# Design review: an antibody Fv against janus-B

The target, sex-regulated protein janus-B: MASLSTIKDVDIDPSGVFKYILIEATDKATRESKMIVRGYGKCPYHADILDSVKEKETKDSKFKCVGGGRINHDNDNKKILVYGYSVGYGKADHQITVDILKKDYPEYKIEFSDEGY

The starting Fv, heavy and light variable domains: VH: EVQLQESGPSLVKPSQTLSLTCSVTGDSVDSELWSWIRKFPGNKLEYMGYINNVGNTEYHPSLKSRISITRDTSKNQHYLQLSSVTTEDTATYYCANNLFEYWGEGTLVTVSA VL: DIVLTQSPATLSVTPGDSVSLSCRASQSVDRDVHWYQQKSHESPRLLIKYASKLASGIPSRFSGSGSGTDFTLSINSVETEDFGMYFCQQVYNLPLTFGGGTKLEIK

In silico complex, binder last:
């Protein structure tokens, strides 16, 4: 059966501004977990993103949203900004999201903003 | 159907801590994000903060030195504490769910010497 | 903080009139605006979510529009139960903020 290693750490739209969530993925058998990033412009709500992940990912893991926000993916300039929050799930720890994104986008300038604080 | 109900004292003295309870029925308190909002005299609404499904909180910057939002999943309740109150904290206090579809009835708290 | 300015402060109408209420944000909030009705001695009631989506159980005479900084709540053919306060709220960024409200009252 699938392990956590078969679940991508990052799956986000290739460009644009879209909602994102930070997810704790937990292997049901081993109880090991990792944080993963998902974000899609076609999802009008943060909950839609979680539903999509639960539908298409392995049933050998459980997925818990631990916060959300927005990503501005400026592919042309190799920049990503992580910011905002989710009405339904609250603000993600955007530093965790940035650290995960840096592994998949090593050439990018990746930052977060906690505007409003 | 989700129902919310605020409870707590209606009169609090200055410098004391205001403590309110929101009782939730029809949903689990650890499955959603829960908010506190207050309405001042003169119809001004202020979003105070939330506790989310994993227990993380975010507070209005003007309140964060004095506010605490907590929960008790076994009682299906969440709580607001606001310390060092003044007469300017006199307001009707509401709890609400994550999408603001369900609001409690509100409870008026008067801060008066 | 994102400031929401509602206008007019008070709107006096006769039942059957159609009205529009304005909410202007101090910066772009995309479509992340909700509208509420609050009658005397009642809790806020969600009418419109995300600028234009009618909330569950809300009559179709209510509608919303706008994006960016300018938002409108419209009531087609006001009914006697519609009189009360109307608030907009931005849910784009923390801290969440409300407008100052518009009072809809009988002429």
């Amino acid at each position: 059966m699938a392990s956590l290693s078969t679940i991508k750490d990052v799956d986000i739209d290739p460009s644009g501004v879209f909602k994102y969530i930070l997810i704790e993925a937990t292997d049901k058998a081993t109880r090991e977990s990792k944080m993963i990033v998902r974000g899609y412009g076609k999802c009008p709500y943060h909950a839609d993103i979680l539903d999509s992940v639960k539908e298409k990912e392995t049933k050998d893991s459980k997925f818990k949203c631990v916060g959300g926000g927005r990503i501005n993916h400026d592919n042309d300039n190799k920049k990503i900004l992580v910011y905002g929050y989710s009405v339904g799930y609250g603000k993600a720890d955007h530093q965790i999201t940035v650290d995960i994104l840096k592994k998949d986008y090593p050439e990018y300038k990746i930052e977060f903003s906690d505007e409003g604080y | 159907e989700v129902q919310l109900q605020e409870s707590g004292p209606s009169l609090v003295k200055p410098s004391q801590t205001l403590s309110l309870t929101c009782s939730v029925t029809g949903d689990s308190v650890d499955s959603e994000l829960w908010s506190w909002i207050r309405k001042f005299p003169g119809n001004k609404l202020e979003y105070m903060g939330y506790i989310n499904n994993v227990g993380n909180t975010e507070y209005h910057p003007s309140l964060k030195s004095r506010i605490s939002i907590t929960r008790d999943t076994s009682k299906n309740q969440h709580y607001l504490q606001l310390s060092s109150v003044t007469t300017e904290d006199t307001a009707t206090y509401y709890c609400a769910n994550n999408l603001f579809e369900y609001w409690g009835e509100g409870t008026l708290v008067t801060v008066s010497a | 903080d994102i400031v929401l300015t509602q206008s007019p402060a008070t709107l006096s109408v006769t039942p059957g009139d159609s009205v529009s209420l304005s909410c202007r944000a101090s910066q772009s909030v995309d479509r992340d605006v909700h509208w509420y009705q609050q009658k005397s001695h009642e809790s806020p009631r969600l009418l419109i979510k995300y600028a234009s989506k009618l909330a569950s159980g809300i009559p179709s005479r209510f509608s919303g529009s706008g994006s960016g900084t300018d938002f409108t709540l419209s009531i087609n053919s006001v009914e006697t139960e519609d009189f009360g306060m109307y608030f907009c709220q931005q849910v784009y960024n923390l801290p969440l903020t409300f407008g100052g409200g518009t009072k809809l009252e009988i002429k």

Residues are numbered sequentially along each chain, not by an antibody numbering scheme. Binder residues are marked heavy or light, and all others belong to the target.

The site centers on a stretch of janus-B running from Tyr85 to Lys91, a loop that includes Val87, Gly88, Tyr89 and Gly90. Its glycines leave backbone open to approach. Nearby are the strand residues Lys64, Cys65, Val66, Arg70 and Tyr83, the loop residue Tyr45, and the C-terminal Glu115, Gly116 and Tyr117. In the starting complex, the heavy chain covers Gly88 through Lys91 and reaches Lys64. The light chain meets Tyr85, Val87, Arg70, Tyr45 and Glu115.

Every structure and binding outcome here is computed, and none has been measured. Each variant is built on the incumbent, the best design up to that point, and compared with it.

## 1. Light Tyr92Ile

Light Tyr92Ile, in CDR-L3, is predicted to destabilize the complex. The tyrosine lies against target Arg70, and isoleucine keeps that contact, so the contacts alone do not explain the loss. A flat aromatic ring may be a better partner for arginine's guanidinium group than a branched aliphatic chain is. The starting design remains the incumbent.

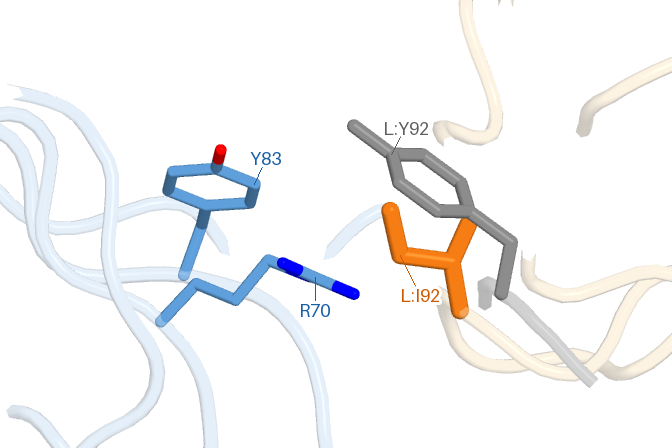
Light Tyr92Ile beside target Arg70 and Tyr83, with the old side chain in gray, the new one in orange and target residues in blue. In every panel, a dashed line is a polar contact in that particular model; some don't hold up in repeat predictions, and the text doesn't count them.

## 2. Heavy Leu33Asn

With heavy Leu33Asn in CDR-H1, the complex is predicted to be much less stable. Leucine rests against target Tyr89, whereas the asparagine variant cannot be placed on the target with confidence, leaving no reliable new contacts to read. Asparagine is close to leucine in size but polar, which suggests that this spot needs a nonpolar surface. Leucine stays.

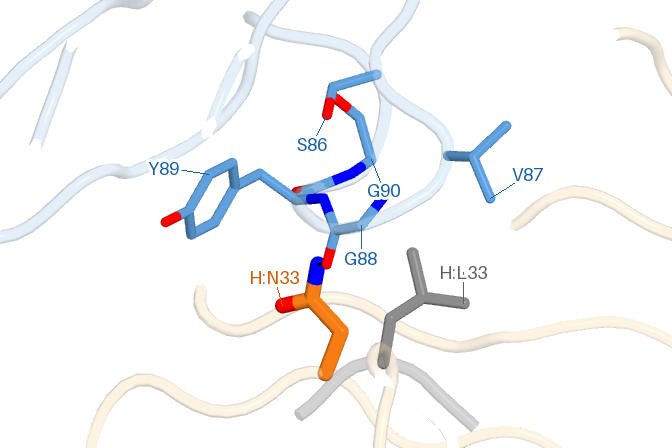
Heavy Leu33Asn with the target segment from Ser86 to Gly90.

## 3. Light Asp32Met

The CDR-L1 mutation light Asp32Met is predicted to destabilize the complex. Aspartate forms a salt bridge with target Arg70, which uncharged methionine cannot do; it contacts Tyr117 instead. Light Asp30 also loses its bridge to Arg70, and light Tyr50 and Lys53 come away from Tyr45.

A new hydrogen bond from light Asn93 to the Gly116 backbone appears not to compensate. The spread of these changes suggests that Asp32 helps position the light chain as a whole, and it is retained.

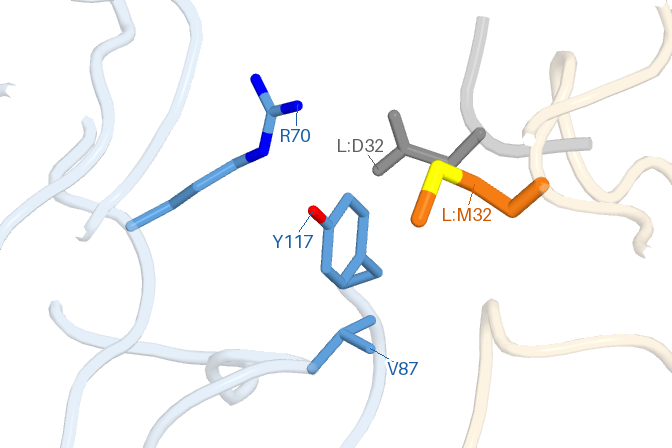
Light Asp32Met with target Arg70, Val87 and Tyr117.

## 4. Light Leu94Trp

Light Leu94Trp, in CDR-L3, leaves predicted stability about where it was. Leucine sits against target Tyr85, while the larger tryptophan only grazes it. Heavy Tyr50 picks up contact with Tyr85, but the backbone hydrogen bond from light Val91 to that residue disappears. The extra bulk seems to redistribute contacts without improving them, and the incumbent stands.

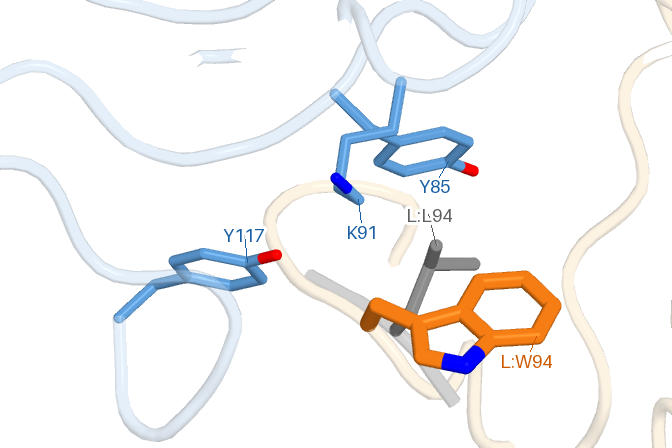
Light Leu94Trp among target Tyr85, Lys91 and Tyr117.

## 5. Light Leu96Pro

Light Leu96Pro, also in CDR-L3, is predicted to stabilize the complex. The contacts do not account for this: leucine lies against target Tyr85, proline hardly reaches it, and both the light Val91 hydrogen bond to Tyr85 and the light Lys53 contact with Tyr45 are lost.

Proline restricts the backbone, and here it directly follows light Pro95, so it may hold the loop in a useful shape. That is only an inference. The variant becomes the incumbent, and Pro96 is carried forward.

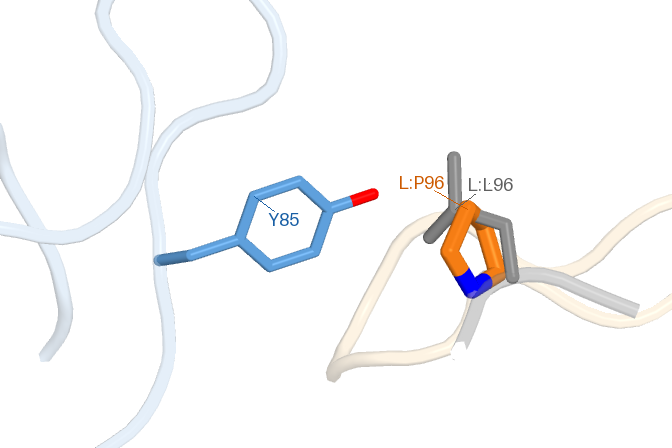
Light Leu96Pro next to target Tyr85.

## 6. Heavy Asn52Met

Predicted stability is essentially unchanged by heavy Asn52Met in CDR-H2. Asparagine hydrogen bonds to the backbone of target Tyr89. Methionine gives up that bond and makes only glancing contact with Val66, Tyr89 and Gly90.

Around it, heavy Leu33 shifts from Gly88 toward Gly90, heavy Val54 leaves Lys64, and heavy Asn98 gains a hydrogen bond to the Gly88 backbone. The Asn52 bond therefore looks dispensable, at least when neighbors can adjust. With no gain, the mutation is not adopted.

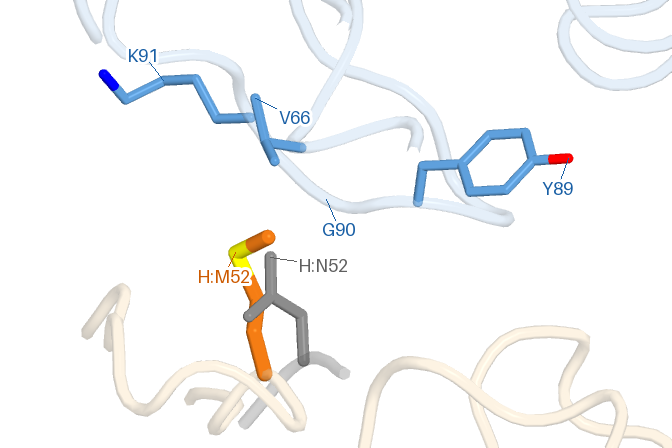
Heavy Asn52Met with target Val66, Tyr89, Gly90 and Lys91.

## 7. Heavy Asn98Ala

A more stable complex is predicted for heavy Asn98Ala, in CDR-H3. Both side chains sit against target Gly88. Elsewhere, light Lys53 regains Tyr45 and heavy Glu58 loses its close contact with Lys91, an exchange that offers no clear explanation.

In the incumbent, asparagine brings a polar amide up to the glycine with no hydrogen bond to the target to offset the cost of shedding water. Alanine plausibly keeps the contact without that cost. Ala98 joins Pro96 in the new incumbent.

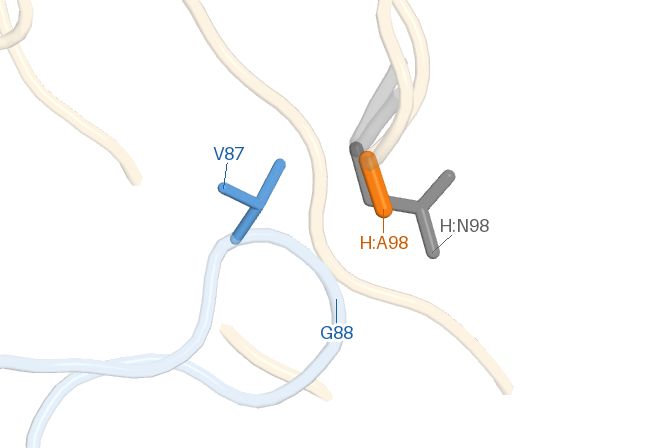
Heavy Asn98Ala facing target Val87 and Gly88.

## 8. Heavy Phe100Ala

Heavy Phe100Ala, in CDR-H3, is predicted neither to stabilize nor to destabilize the complex. The phenylalanine only brushes target Val87, and alanine has no consistent contact with the target. Heavy Glu58 returns to Lys91 and light Tyr92 meets Tyr83, while heavy Ala98 leaves Gly88 and light Lys53 leaves Tyr45. The ring appears to contribute little directly, but removing it brings no benefit, so Phe100 stays.

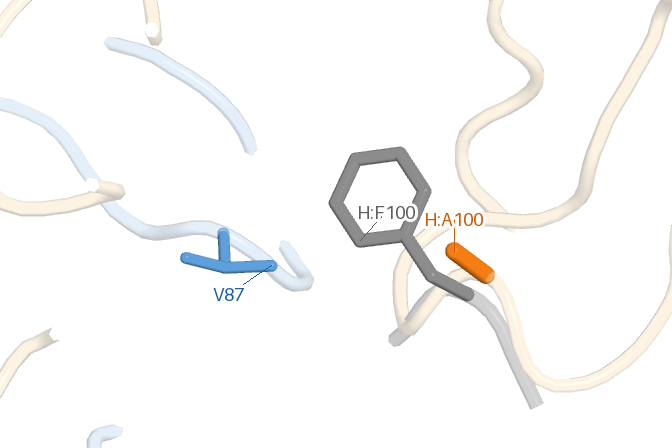
Heavy Phe100Ala near target Val87.

## 9. Heavy Leu33Trp

Heavy Leu33Trp, in CDR-H1, is predicted to destabilize the complex severely. In the incumbent, leucine fits against target Gly88 and Tyr89. With tryptophan, no dependable binding arrangement emerges.

The indole is probably too large for a position so close to the target backbone. Together with the asparagine variant, this suggests that size matters here as well as nonpolar character. The incumbent keeps its leucine.

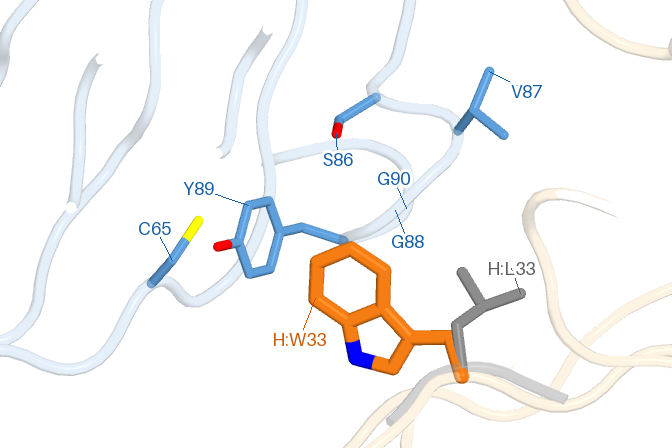
Heavy Leu33Trp laid onto the incumbent's pose, with target Cys65 and Ser86 through Gly90.

## 10. Light Asp30Val

Light Asp30Val, in CDR-L1, has little effect on predicted stability. The aspartate's salt bridge to target Arg70 is lost, valine finds no lasting partner, and light Lys53 slips off Tyr45.

This contrasts with light Asp32Met, although the two aspartates address the same arginine. Asp32 remains in this variant and may be enough to hold Arg70, making Asp30 the more expendable one. The incumbent is unchanged.

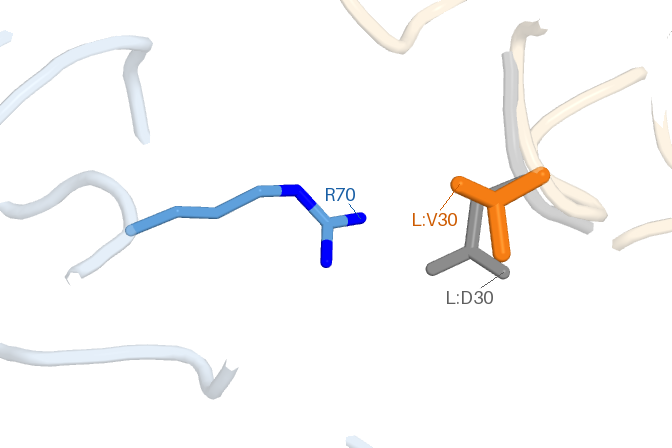
Light Asp30Val beside target Arg70.

## 11. Light Gln27Glu

The complex is predicted to be about as stable with light Gln27Glu, in CDR-L1, as without it. Glutamine makes no regular contact with the target. Glutamate places a negative charge near target Glu115, and heavy Pro61 gains contact with Tyr117. Like charges repel, but at the edge of the interface water may screen them. The mutation is not carried forward.

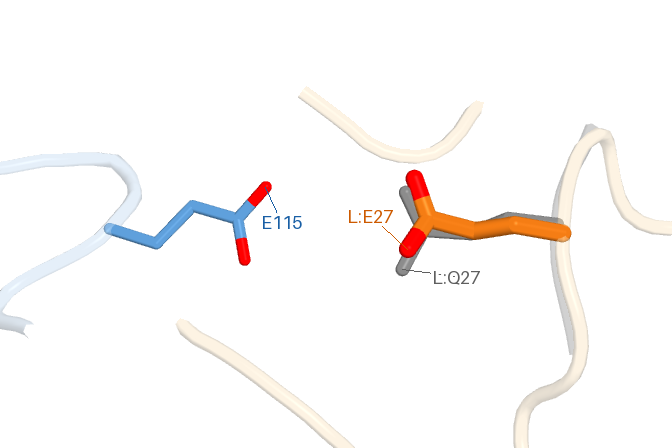
Light Gln27Glu near target Glu115.

## 12. Heavy Asn52Arg and heavy Ala98Pro

Together, heavy Asn52Arg in CDR-H2 and heavy Ala98Pro in CDR-H3 are predicted to destabilize the complex greatly. Arginine keeps asparagine's hydrogen bond to the target Tyr89 backbone, adds bonds to the backbone of Cys65 and Val66, and lies along Val66. Proline touches Gly88 as alanine does. Heavy Glu32 also reaches Tyr89, and light Asp32 gains a salt bridge to Lys19.

These richer contacts do not explain the outcome. Burying arginine's charge could be costly, or proline could distort CDR-H3, but neither mutation is tested alone. Both are dropped.

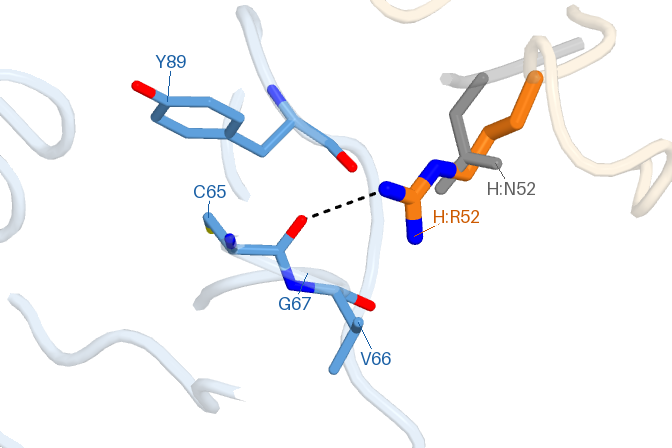
Heavy Asn52Arg with target Cys65, Val66, Gly67 and Tyr89.

## 13. Heavy Asn53Gln and heavy Tyr59Phe

Heavy Asn53Gln and heavy Tyr59Phe, both in CDR-H2, are jointly predicted to stabilize the complex. Asparagine hydrogen bonds to the backbone of target Cys65. Glutamine, longer by a methylene, bonds to the Gly88 backbone instead and rests against Tyr89.

Heavy Tyr59 has no persistent target contact, while phenylalanine lightly touches Tyr117. The nearby framework residue heavy Pro61 also settles against Tyr117, and light Tyr92 loses a hydrogen bond to Tyr83. The gain could come from a closer hold on the glycine-rich loop, from the nonpolar contact at Tyr117, or from both. The pair enters the incumbent together.

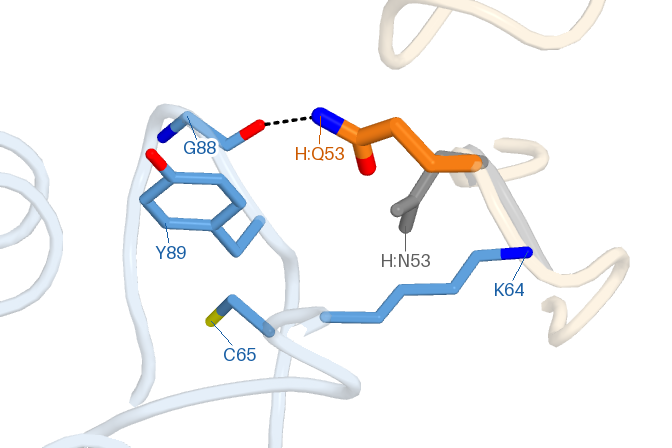
Heavy Asn53Gln with target Lys64, Cys65, Gly88 and Tyr89.

## 14. Heavy Tyr50Trp

A large loss of stability is predicted for heavy Tyr50Trp, in CDR-H2. Tyrosine lies over target Gly90 and hydrogen bonds to the Lys91 backbone. Tryptophan still covers Gly90 and also reaches Tyr85, but the hydrogen bond is gone.

Heavy Glu58 and Pro61 lose Tyr117 as well, and light Leu94 loses Lys91. Tyrosine seems to supply both a ring that fits and a well-placed hydroxyl, and the bulkier indole may push neighboring contacts apart. Tyr50 is retained.

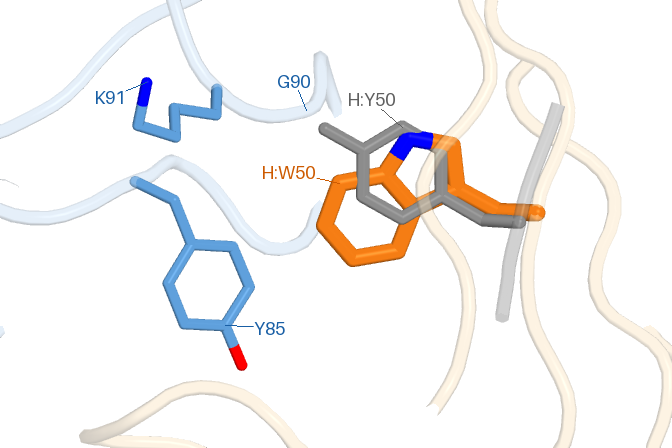
Heavy Tyr50Trp with target Tyr85, Gly90 and Lys91.

## 15. Heavy Leu33Phe

Heavy Leu33Phe, in CDR-H1, is predicted to destabilize the complex, though less than asparagine or tryptophan did in their own comparisons. Phenylalanine keeps leucine's contacts with target Gly88 and Tyr89 and extends to Gly90, while heavy Pro61 loses Tyr117.

The ring can apparently be accommodated, but perhaps only by shifting the heavy chain. All three substitutions are consistent with a snug site suited to a medium-sized aliphatic side chain. Leucine stays.

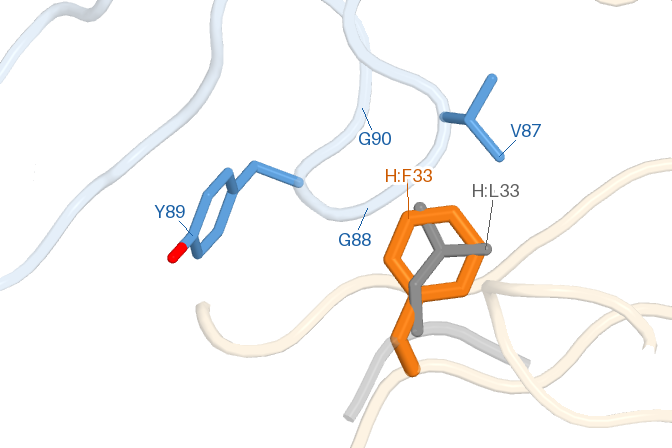
Heavy Leu33Phe against target Val87, Gly88, Tyr89 and Gly90.

## 16. Heavy Glu58Val and light Lys53Val

Combining heavy Glu58Val in CDR-H2 with light Lys53Val in CDR-L2 makes no appreciable difference to predicted stability. Glutamate contacts target Lys91 and Tyr117, and valine keeps only Tyr117. On the light chain, lysine's hydrogen bond to Tyr45 gives way to a faint valine contact.

Neither charged side chain looks essential, although opposing effects could be cancelling. The incumbent keeps both original residues.

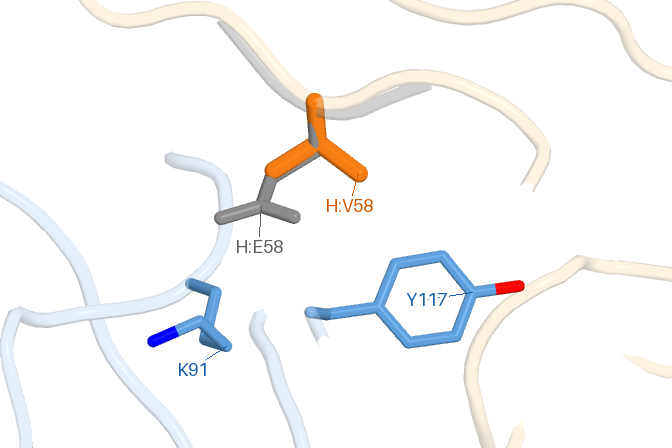
Heavy Glu58Val with target Lys91 and Tyr117.

## 17. Heavy Tyr50Phe and light Leu94Tyr

Heavy Tyr50Phe in CDR-H2, paired with light Leu94Tyr in CDR-L3, is predicted to destabilize the complex sharply. Phenylalanine stays over target Gly90 but lacks the hydroxyl that bonds to the Lys91 backbone. Leucine spans Tyr85, Lys91 and Tyr117, whereas tyrosine keeps only Tyr85. Heavy Phe100 closes on Val87 and light Pro96 on Tyr85, but light Val91 loses its backbone bond to Tyr85.

The missing hydroxyl is a reasonable suspect, since heavy Tyr50Trp loses the same bond and light position 94 tolerates tryptophan in the starting design. This variant cannot separate the two mutations, however, and neither is kept.

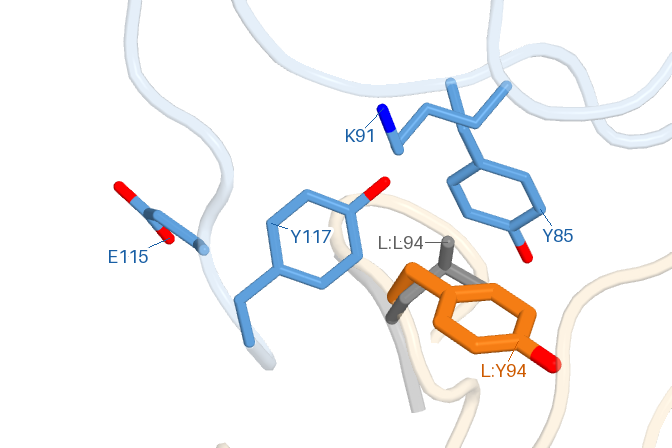
Light Leu94Tyr with target Tyr85, Lys91, Glu115 and Tyr117.

## 18. Heavy Val54Ile

Heavy Val54Ile, in CDR-H2, is predicted to be roughly neutral. Valine and isoleucine both lie against target Lys64 and Val66, and light Pro95 gains contact with Tyr117. The patch appears to accept either branched nonpolar side chain without rewarding the extra carbon. The incumbent stands.

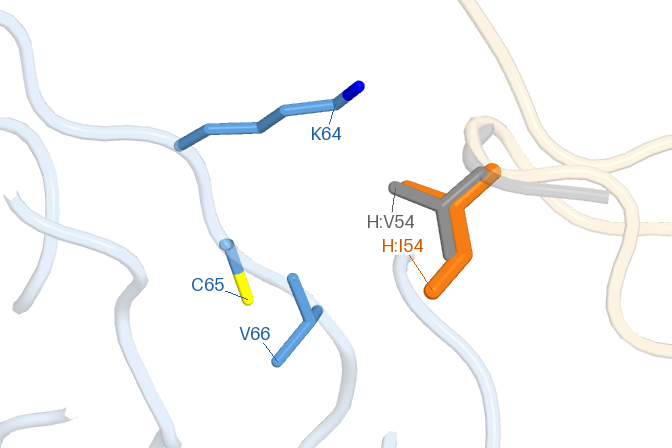
Heavy Val54Ile beside target Lys64, Cys65 and Val66.

## The resulting design

The best design overall is variant 13, which carries light Leu96Pro and heavy Asn53Gln, Tyr59Phe and Asn98Ala. It is predicted to form a far more stable complex than the starting Fv, and its interface is modelled with confidence.

Its sequence: VH: EVQLQESGPSLVKPSQTLSLTCSVTGDSVDSELWSWIRKFPGNKLEYMGYINQVGNTEFHPSLKSRISITRDTSKNQHYLQLSSVTTEDTATYYCANALFEYWGEGTLVTVSA VL: DIVLTQSPATLSVTPGDSVSLSCRASQSVDRDVHWYQQKSHESPRLLIKYASKLASGIPSRFSGSGSGTDFTLSINSVETEDFGMYFCQQVYNLPPTFGGGTKLEIK

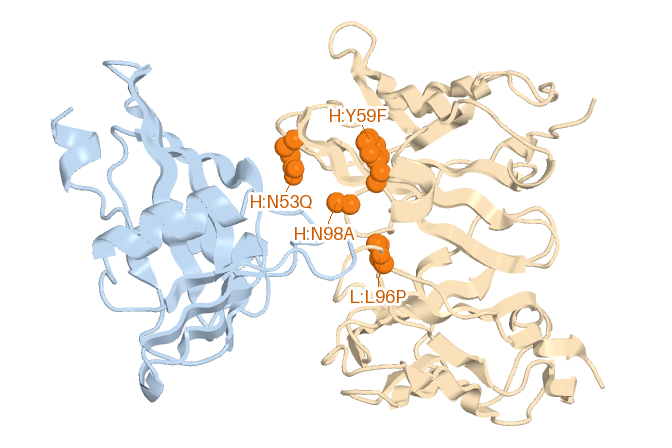
The whole final complex, with the target in pale blue, the binder in pale orange and the side chains that differ from the start as orange spheres.

## What the predictions favor against janus-B

The predictions favor a close fit to the target's Gly88 to Lys91 segment. Heavy position 33 prefers leucine against Gly88 and Tyr89, with both a polar amide and aromatic rings faring worse. Heavy position 50 prefers tyrosine, whose ring covers Gly90 and whose hydroxyl can reach the Lys91 backbone. Small, nonpolar alanine suits heavy position 98 beside Gly88. Glutamine at heavy 53 and phenylalanine at heavy 59 are supported as a pair.

On the light chain, the predictions favor aspartate at position 32 and tyrosine at 92, both engaging Arg70. Proline is preferred at 96, possibly for loop shape. Light Leu94 spans Tyr85, Lys91 and Tyr117, and light Val91 contacts Val87 and bonds to Tyr85 through its backbone.

There appears to be more freedom at light 27 and 30, at heavy 54 and 100, and, on the evidence of one paired variant, at heavy 58 and light 53. The changes to avoid are extra bulk at heavy 33 or 50, polarity at heavy 33, loss of the Tyr50 hydroxyl or the light Asp32 charge, and the combination of heavy Arg52 with Pro98. Added contacts alone are a poor guide here, since several variants gain them and are still predicted to bind less well.